The target is a bacterial LysM domain-containing protein: MTDNTQFGIYLNSQQGLVVRITSTYWIPESPEWIYVTAESNATLVEIRQIAKRNSLVDDPDAITWGRIPMKDEDKDT

The starting antibody Fv, numbered sequentially along each chain: VH: QVQLQQSGAELVRPGTSVKVSCKASGYTFTRSRVEWIKQRPGQGLEWIGVIYTSSGETNYNEKFRVKATLTADKSSSTAYMQLSSLTSDDSAVYFCARGVNFYWGQGTLVTVSA VL: DIVMTQAAPSVPVTPGESVSISCRSSKSLSDNPYIQSLFWFLQRPGQSPQVLIYRASFRHSGVPDRFSGSGSGTAFTLRISRVEAEDVGVYYCMQALDGTWTFGSGTRLEIK

The two are predicted to dock like this:
């Protein structure tokens, strides 16, 4: 159920940053993170067009790639 | 903290104009958009239009295209709505809102009375 | 232009019961299959509207989980379980495609 919605492009609507999610290490979970597409190879042009049509961010033309959190090798396991 | 602070209530006469302000803080106003919404007493919400603060570009609900003029001042982080040729139908509370996160101003009551 | 319809102008409920509020659009709001450009707002008496639900189903931070949204395309539902007195107000759906906003007519929730 959640596997195909976990991978792809997520957009942070407040920061205007996009991340590509290819593993379950970290999955954005807040309302400001928007699942945009399962197409992991989507371009910024395509992502900005989706954001513009759907009013996802203040400034769609400023959308750029962000970084995912660094993997913590010392997770509380 | 995102905040939209609107100007105070207005009591105005028919045939005049009024200008409502909406001062933004807590986010990057200069690359955002401000929405304006009308609500008559006891009635629903009507979208008036949007202004994109970076360019000054606007998009209006056709119903309000002649009635309302939206502007923004980047230096003061303030959006404005001017309503022209006022009639009693323009008596309402007017809200500004941030277009993406939907933070709303407190509303400005405009009363048009002879 | 997109028309947003909330067929019920008011819904009376007994505290503790559940209620569903319906919203329909004249045009599909699922331009992208992963995104529904549909939002729910609550306006409590004497207050500005506040967002409850983004994109049909995502709760705003701090909104209790007894509020849930569902639906896609042209038909959407807001469900409120275990209704409380502070839920009194008018609920609006809204579409936000292509840089325009359109509100539904509102559904007033009344406790009794």
């Amino acid at each position: 159920m959640t596997d195909n919605t976990q991978f792809g492009i997520y957009l942070n609507s407040q920061q205007g940053l996009v991340v590509r999610i290819t593993s379950t290490y970290w999955i954005p979970e807040s309302p400001e993170w928007i699942y945009v597409t399962a197409e992991s190879n989507a371009t910024l042009v395509e992502i900005r067009q989706i954001a513009k049509r759907n009013s996802l961010v203040d400034d769609p033309d400023a959308i750029t790639w962000g970084r995912i959190p660094m993997k913590d090798e010392d997770k509380d396991t | 903290q995102v905040q939209l602070q609107q100007s105070g209530a207005e009591l105005v006469r028919p045939g005049t104009s009024v200008k409502v302000s909406c001062k933004a803080s807590g986010y990057t106003f200069t690359r955002s958009r401000v929405e304006w919404i009308k609500q008559r007493p006891g009635q629903g919400l009507e979208w008036i239009g949007v202004i994109y603060t970076s360019s000054g570009e606007t998009n209006y609900n056709e119903k309000f295209r002649v009635k309302a003029t939206l502007t923004a001042d980047k230096s003061s982080s303030t959006a404005y709505m001017q309503l022209s040729s006022l009639t009693s139908d323009d008596s309402a509370v007017y809200f500004c809102a941030r277009g993406v996160n939907f933070y709303w101003g407190q509303g400005t009551l405009v009363t048009v009375s002879a | 232009d997109i028309v947003m319809t909330q067929a019920a102008p008011s819904v009376p409920v007994t505290p503790g019961e559940s209620v569903s509020i319906s919203c329909r659009s004249s045009k599909s709001l699922s331009d992208n299959p992963y995104i529904q450009s549909l939002f729910w707002f609550l306006q409590r008496p004497g207050q500005s509207p506040q967002v409850l639900i983004y994109r049909a189903s995502f709760r705003h931070s701090g909104v209790p989980d007894r509020f849930s949204g569902s639906g896609s395309g042209t038909a959407f539902t807001l469900r409120i379980s275990r209704v409380e007195a502070e839920d009194v107000g008018v609920y609006y759906c809204m579409q936000a495609l292509d840089g325009t906003w359109t509100f539904g007519s509102g559904t007033r929730l009344e406790i009794k």

Every structure here, and every gain, loss or tie in binding, is computed rather than measured.

## Design 1

Q: Does light His60→Tyr favour predicted binding or disfavour it?

A: Disfavours it. Neither side chain at this CDR-L2 position makes steady contact with the target. Elsewhere, heavy Arg33 settles against target Asp58 and light Tyr54 hydrogen-bonds to the backbone of target Pro31, but these gains do not explain a loss. The starting antibody remains the working design.

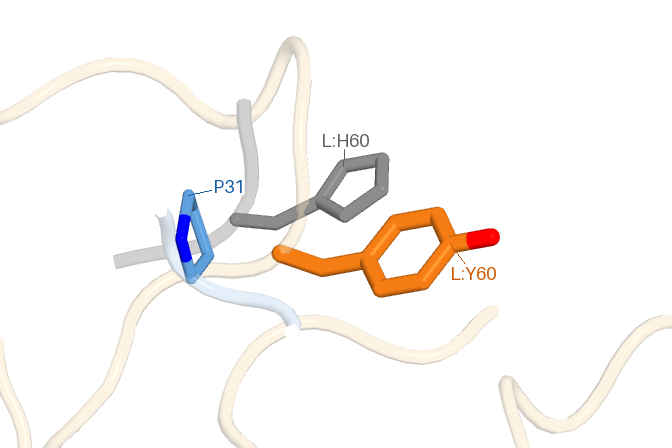
Light His60→Tyr with target Pro31, showing the old side chain in gray, the new in orange and the target in blue. These views use one predicted model apiece and draw its polar contacts as dashes; the discussion ignores those that don't recur across predictions.

## Design 2

Q: What's the computed verdict on light Tyr54→Phe with light Leu97→Val?

A: Unfavourable: weaker predicted binding. Framework position 54 loses its hydroxyl and its faint contact with target Pro31. In CDR-L3, leucine grazes target Arg53 and Asn54, while valine reaches only Arg53. Either substitution could be responsible, and neither is kept.

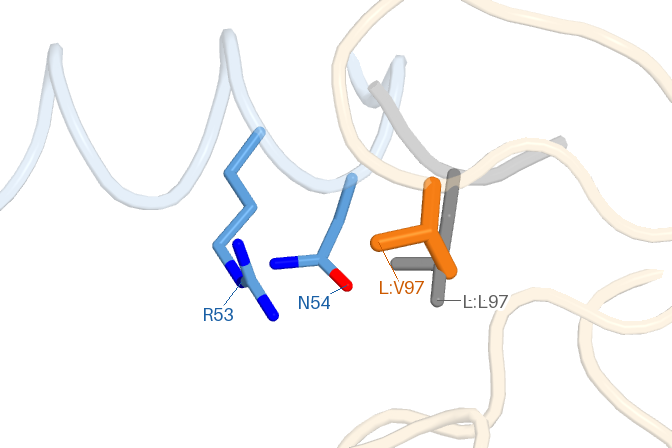
Light Leu97→Val with target Arg53 and Asn54.

## Design 3

Q: Does light Leu97→Ala leave the target bound more firmly in the model?

A: Yes, more firmly. Alanine brushes target Arg53 and Asn54 just as leucine does, but contacts shift around it. Heavy Tyr52 now rests against target Lys52 and Pro60, and heavy Glu57 forms a salt bridge with that lysine. Light Asp31 stops packing against target Arg53, and the backbones of light Ala96 and Asp98 lose their hydrogen bonds to the target.

Shedding bulk may let the antibody seat its heavy chain better. This becomes the working design.

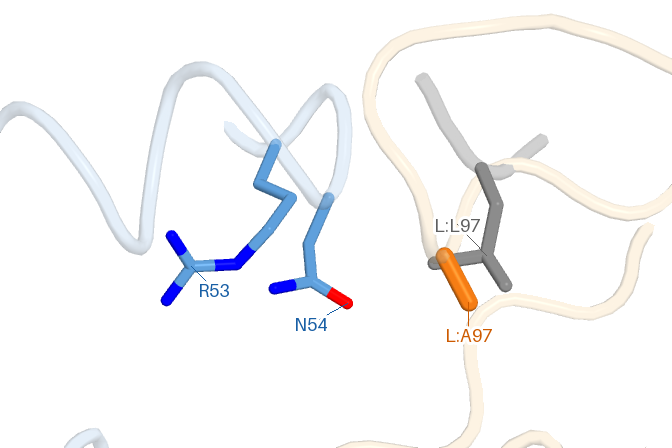
Light Leu97→Ala with target Arg53 and Asn54.

## Design 4

Q: Is the light Tyr34→Asn variant expected to keep, gain or lose binding?

A: Likely to keep it. The CDR-L1 tyrosine lies against Tyr35 and Thr37 on a target strand, whereas asparagine makes no lasting contact. A new hydrogen bond from the heavy Val100 backbone to target Asp58 may compensate. The working design keeps tyrosine.

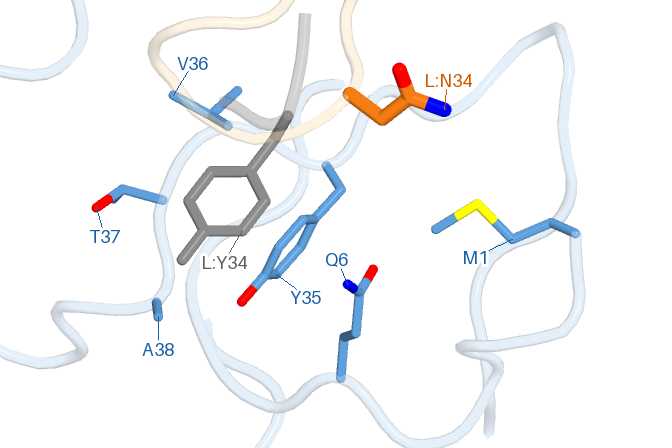
Light Tyr34→Asn with target residues including Tyr35, Thr37 and Ala38.

## Design 5

Q: Is light Tyr34→Val a predicted gain-of-affinity substitution?

A: No, it reduces predicted affinity. Valine holds on to target Tyr35 but not Thr37. Light Ile35 gains contact with target Val36, while light Arg55 loses its hydrogen bond to the target Pro31 backbone.

Since asparagine is tolerated, the missing ring is not the whole explanation. Valine's branch near the backbone may disturb the loop. Tyrosine stays.

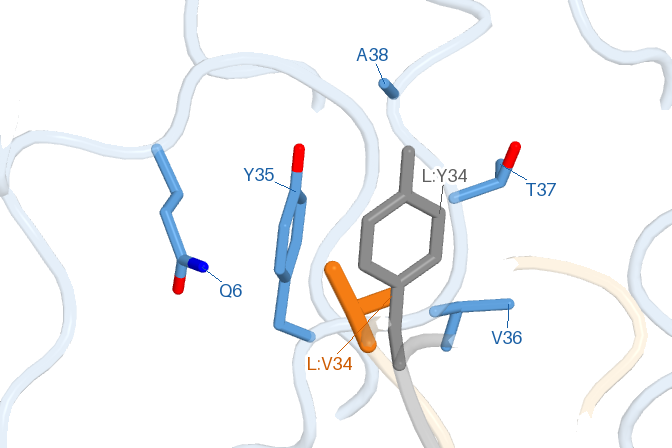
Light Tyr34→Val with target residues including Tyr35, Val36 and Thr37.

## Design 6

Q: How does predicted affinity change with heavy Ser54→Arg and heavy Arg98→Tyr?

A: It rises. In CDR-H2, serine only skims target Asp59, while the long, positive arginine lies against it and forms a salt bridge. At the base of CDR-H3, tyrosine gives up Arg98's salt bridge to target Asp58 and makes no steady contact. That aspartate instead gains hydrogen bonds from heavy Tyr27 and the heavy Val100 backbone.

Both acidic residues thus have partners, which may explain the gain. The substitutions cannot be credited separately, and both enter the working design.

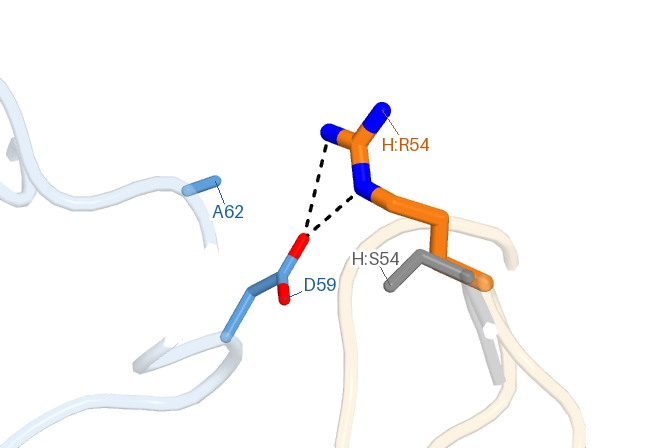
Heavy Ser54→Arg with target Asp59 and Ala62.

## Design 7

Q: Does the model favour or disfavour light Gly99→Glu for binding?

A: It disfavours it. This CDR-L3 position keeps its backbone hydrogen bond with target Arg53, and glutamate adds packing there but no salt bridge. Light Ala96 and Trp101 gain contacts with target Ser55. However, light Ser37 shifts its hydrogen bond to the backbone of target Asn54, and heavy Asn101 loses its bond to target Gln14.

The loop may need glycine's flexibility, and the working design retains it.

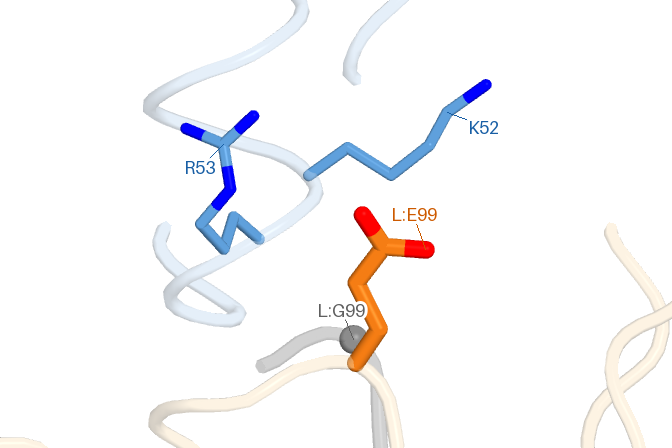
Light Gly99→Glu with target Lys52 and Arg53.

## Design 8

Q: What's the predicted binding verdict on light Tyr54→Thr?

A: Favourable: stronger binding is expected. The framework tyrosine by now sits against target Pro31, and threonine gives up that contact with nothing gained elsewhere. The contacts do not explain the improvement, though a smaller residue might ease crowding beside CDR-L2. Threonine joins the working design.

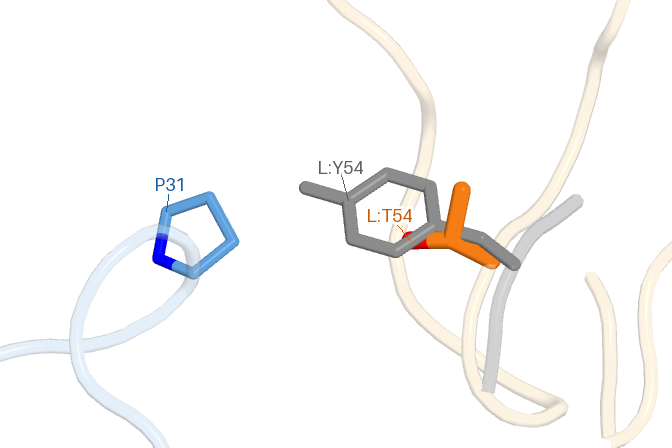
Light Tyr54→Thr with target Pro31.

## Design 9

Q: Is heavy Ser32→Gly predicted to hold the target more firmly than the working design does?

A: No, about as firmly. Serine and glycine at this CDR-H1 position both just graze target Asp58, so the hydroxyl seems to contribute little. Serine stays.

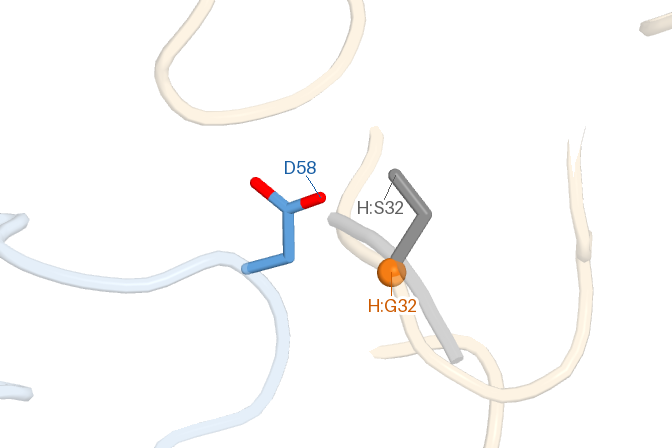
Heavy Ser32→Gly with target Asp58.

## Design 10

Q: Should we expect heavy Arg31→Asn with heavy Ser32→Gly to keep, gain or lose binding?

A: Likely to keep it. Arg31 in CDR-H1, salt-bridged to target Asp59 at the start, now only brushes target Asp58, Asp59 and Ala62. Asparagine and glycine each skim the two aspartates, and heavy Tyr52 gains packing with target Lys52. The charge at position 31 appears dispensable here. Neither substitution is adopted.

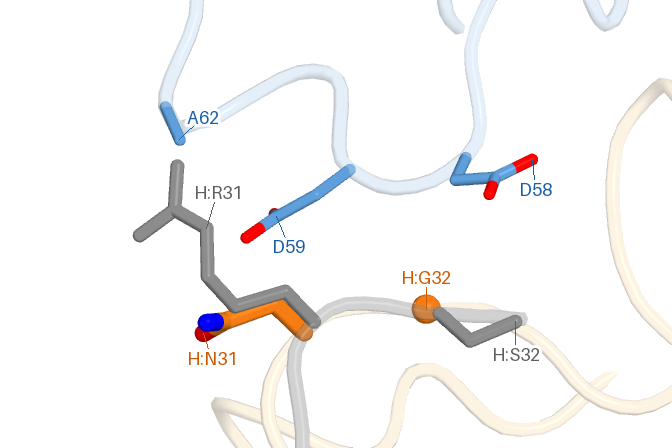
Heavy Arg31→Asn and Ser32→Gly with target Asp58, Asp59 and Ala62.

## Design 11

Q: Does light Ser61→Gln count as a computed gain in affinity?

A: No, predicted affinity is essentially unchanged. This CDR-L2 position lies away from the target, and the longer polar side chain finds no partner either. The working design stands.

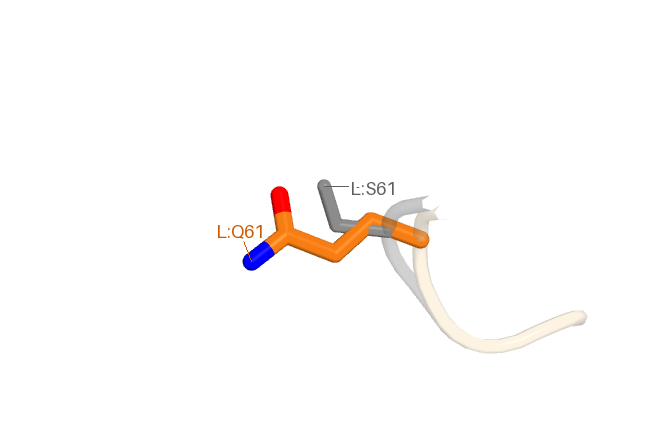
Light Ser61→Gln, with no target residue close enough to draw.

## Design 12

Q: What happens to predicted affinity with heavy Arg54→Phe?

A: It holds steady. The salt bridge with target Asp59 gives way to a glancing contact, while heavy Arg31 gains packing with target Ala62 and heavy Tyr52 with target Lys52. These may offset the loss, or the bridge may be worth little. Either way, we should not credit it alone for the gain in design 6. Arginine stays.

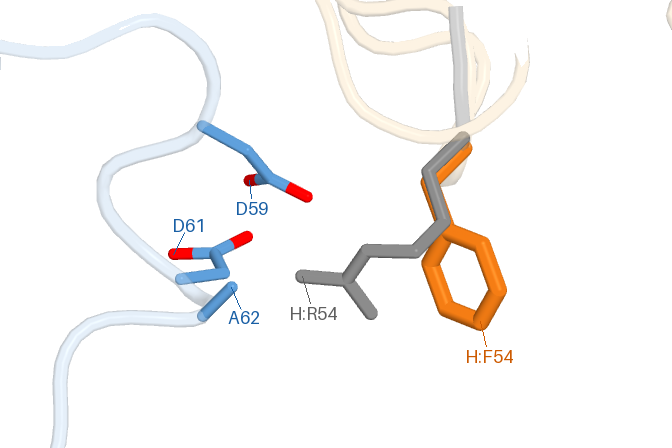
Heavy Arg54→Phe with target Asp59, Asp61 and Ala62.

## Design 13

Q: Does heavy Arg31→Tyr favour or disfavour modelled binding?

A: Neither, it seems. The ring rests against target Asp59 and Ala62, which arginine merely brushes, and light Ile35 gains contact with target Ile34. More contact brings no clear benefit, perhaps because an acidic surface offers an aromatic ring little. Tyrosine is not adopted.

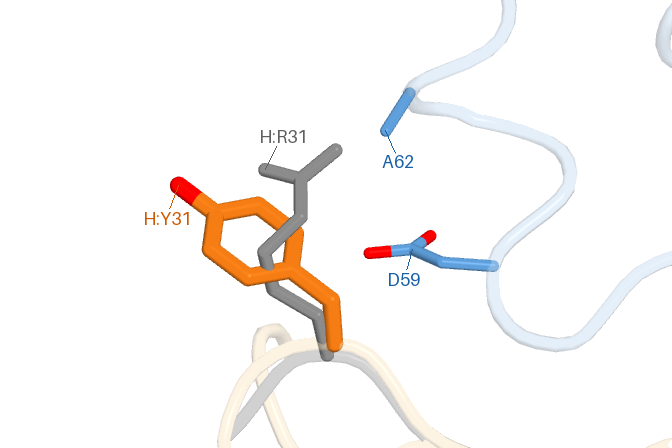
Heavy Arg31→Tyr with target Asp59 and Ala62.

## Design 14

Q: What's the model's verdict on heavy Arg31→Lys?

A: Indifferent: no real change in predicted binding. Lysine preserves the charge and skims target Asp58 and Asp59 without forming a salt bridge. Like asparagine and tyrosine, it suggests a permissive position. The working design is unchanged.

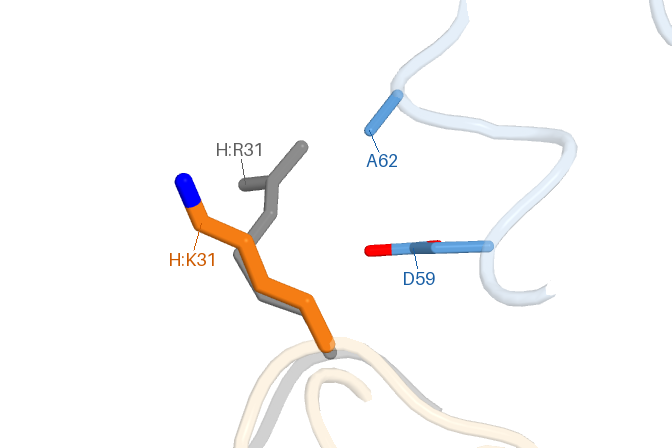
Heavy Arg31→Lys with target Asp59 and Ala62.

## Design 15

Q: Do heavy Arg33→Gln and light Asp98→Gln together leave the target more firmly bound in the model?

A: No, far less firmly. Arg33 in CDR-H1 lies along target Ser55 and hydrogen-bonds to the backbones of target Ser55 and Val57. Glutamine bonds to the Val57 and Asp59 backbones but lets go of Ser55. In CDR-L3, position 98 loses its negative charge and still only grazes target Arg53. The bonds from heavy Asn101 to target Gln14 and from light Arg55 to target Pro31 also disappear.

Losing arginine's reach is a plausible cause, but the substitutions are not tested apart. Both are dropped.

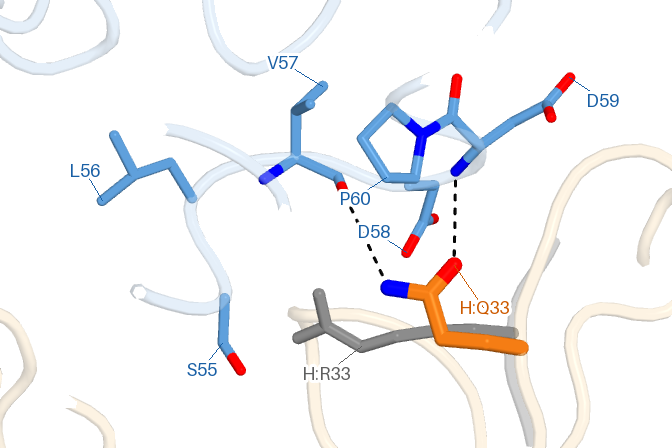
Heavy Arg33→Gln with the target stretch from Ser55 to Pro60.

## Design 16

Q: Is heavy Ser32→Gly with light Ser61→Gln expected to keep, gain or lose binding?

A: Likely to keep it. Glycine brushes target Asp58 as serine does, and glutamine stays clear of the target. Each is neutral alone, and combining them adds nothing evident. Neither is carried forward.

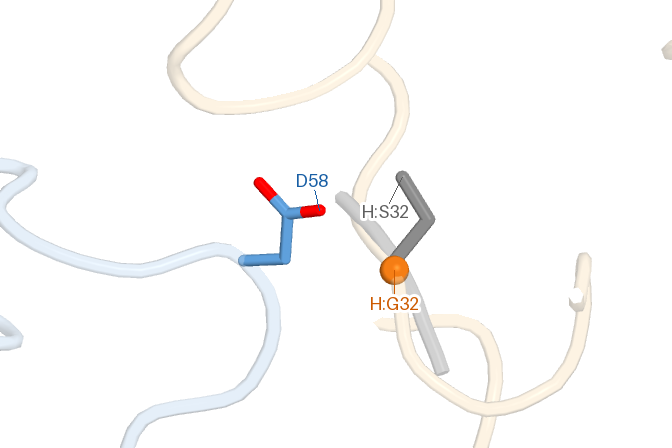
Heavy Ser32→Gly with target Asp58.

## Design 17

Q: Is heavy Val100→Ala with light Arg55→Glu a predicted gain in affinity?

A: No, predicted affinity drops sharply. In the working design, the CDR-H3 valine nestles against target Val57 and Asp58. The CDR-L2 arginine lies against target Ile34 and hydrogen-bonds to the target Pro31 backbone.

The variant cannot be placed reliably on the target, so its contacts are unknown. Alanine offers less nonpolar surface, and glutamate cannot donate arginine's hydrogen bond. Either could matter, and both are discarded.

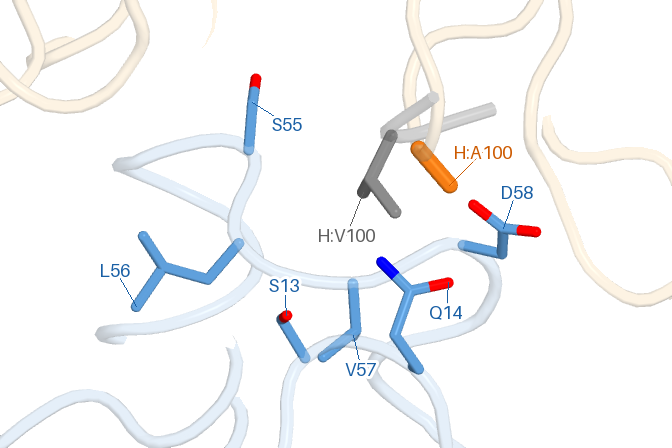
Heavy Val100→Ala laid onto the earlier design's pose, with target residues including Val57 and Asp58.

## Design 18

Q: How does predicted affinity respond to light Ala96→Tyr?

A: It falls steeply. Alanine in CDR-L3 skims target Arg53, Asn54 and Ser55, and tyrosine presses against them all. Light Asp98 gains a backbone hydrogen bond with target Arg53, and heavy Tyr52 gains contact with target Lys52. But light Gly99 loses its backbone bond with target Arg53, and light Trp101 its bond to target Ser55.

The ring probably crowds the end of this target helix and displaces the loop. Alanine stays.

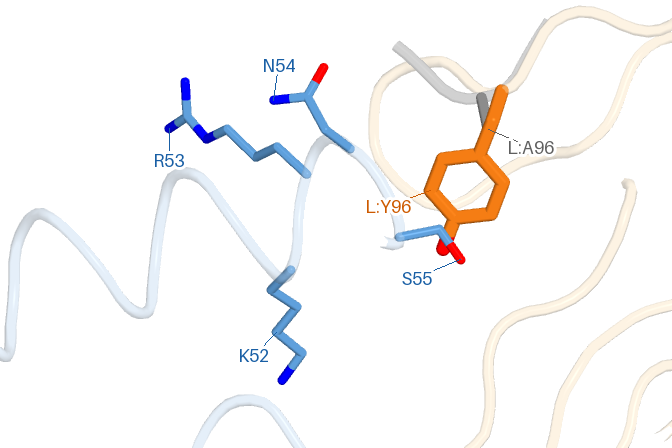
Light Ala96→Tyr with target Lys52, Arg53, Asn54 and Ser55.

## What the predictions favour

The best overall is design 8, carrying heavy Ser54→Arg and Arg98→Tyr with light Leu97→Ala and Tyr54→Thr. It is predicted to bind far better than the start, with a confidently modelled interface.

Its sequence is: VH: QVQLQQSGAELVRPGTSVKVSCKASGYTFTRSRVEWIKQRPGQGLEWIGVIYTRSGETNYNEKFRVKATLTADKSSSTAYMQLSSLTSDDSAVYFCAYGVNFYWGQGTLVTVSA VL: DIVMTQAAPSVPVTPGESVSISCRSSKSLSDNPYIQSLFWFLQRPGQSPQVLITRASFRHSGVPDRFSGSGSGTAFTLRISRVEAEDVGVYYCMQAADGTWTFGSGTRLEIK

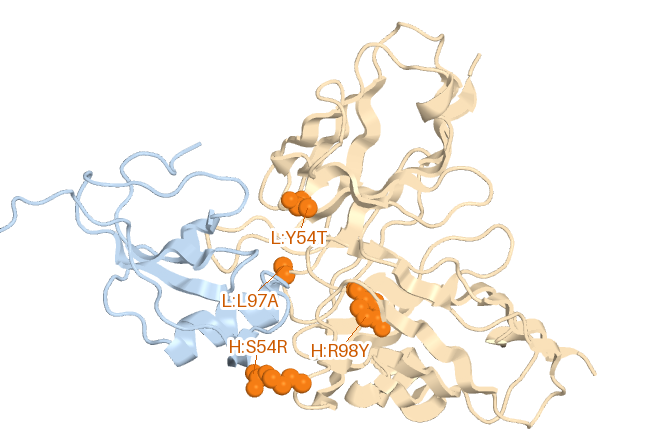
The final complex, with the target in pale blue, the binder in pale orange and the substituted side chains as orange spheres.

The predictions favour a binder that follows the target from Lys52 to Pro60. The basic end takes acidic partners: heavy Glu57 for target Lys52, and light Asp31 for target Arg53. The middle takes hydrogen bonds from heavy Arg33, light Ser37 and light Trp101, and nonpolar contact from light Ile35 and heavy Val100. Target Asp58 takes hydrogen bonds from heavy Tyr27 and the Val100 backbone. Heavy Arg54 pairs with target Asp59, although phenylalanine does about as well.

Around this core, heavy Asn101 bonds to target Gln14 and heavy Tyr52 covers target Pro60, while light Arg55 and Phe58 hold the region around target Pro31.

Small residues are favoured at light 96, 97 and 99, where CDR-L3 approaches target Arg53, and threonine is preferred to tyrosine at light 54. Heavy 31, heavy 32 and light 61 tolerate the changes tried. The predictions argue against added bulk at light 96 or 99, valine at light 34 and tyrosine at light 60. They also favour preserving heavy Arg33 with light Asp98, and heavy Val100 with light Arg55, though the evidence there comes only from paired substitutions.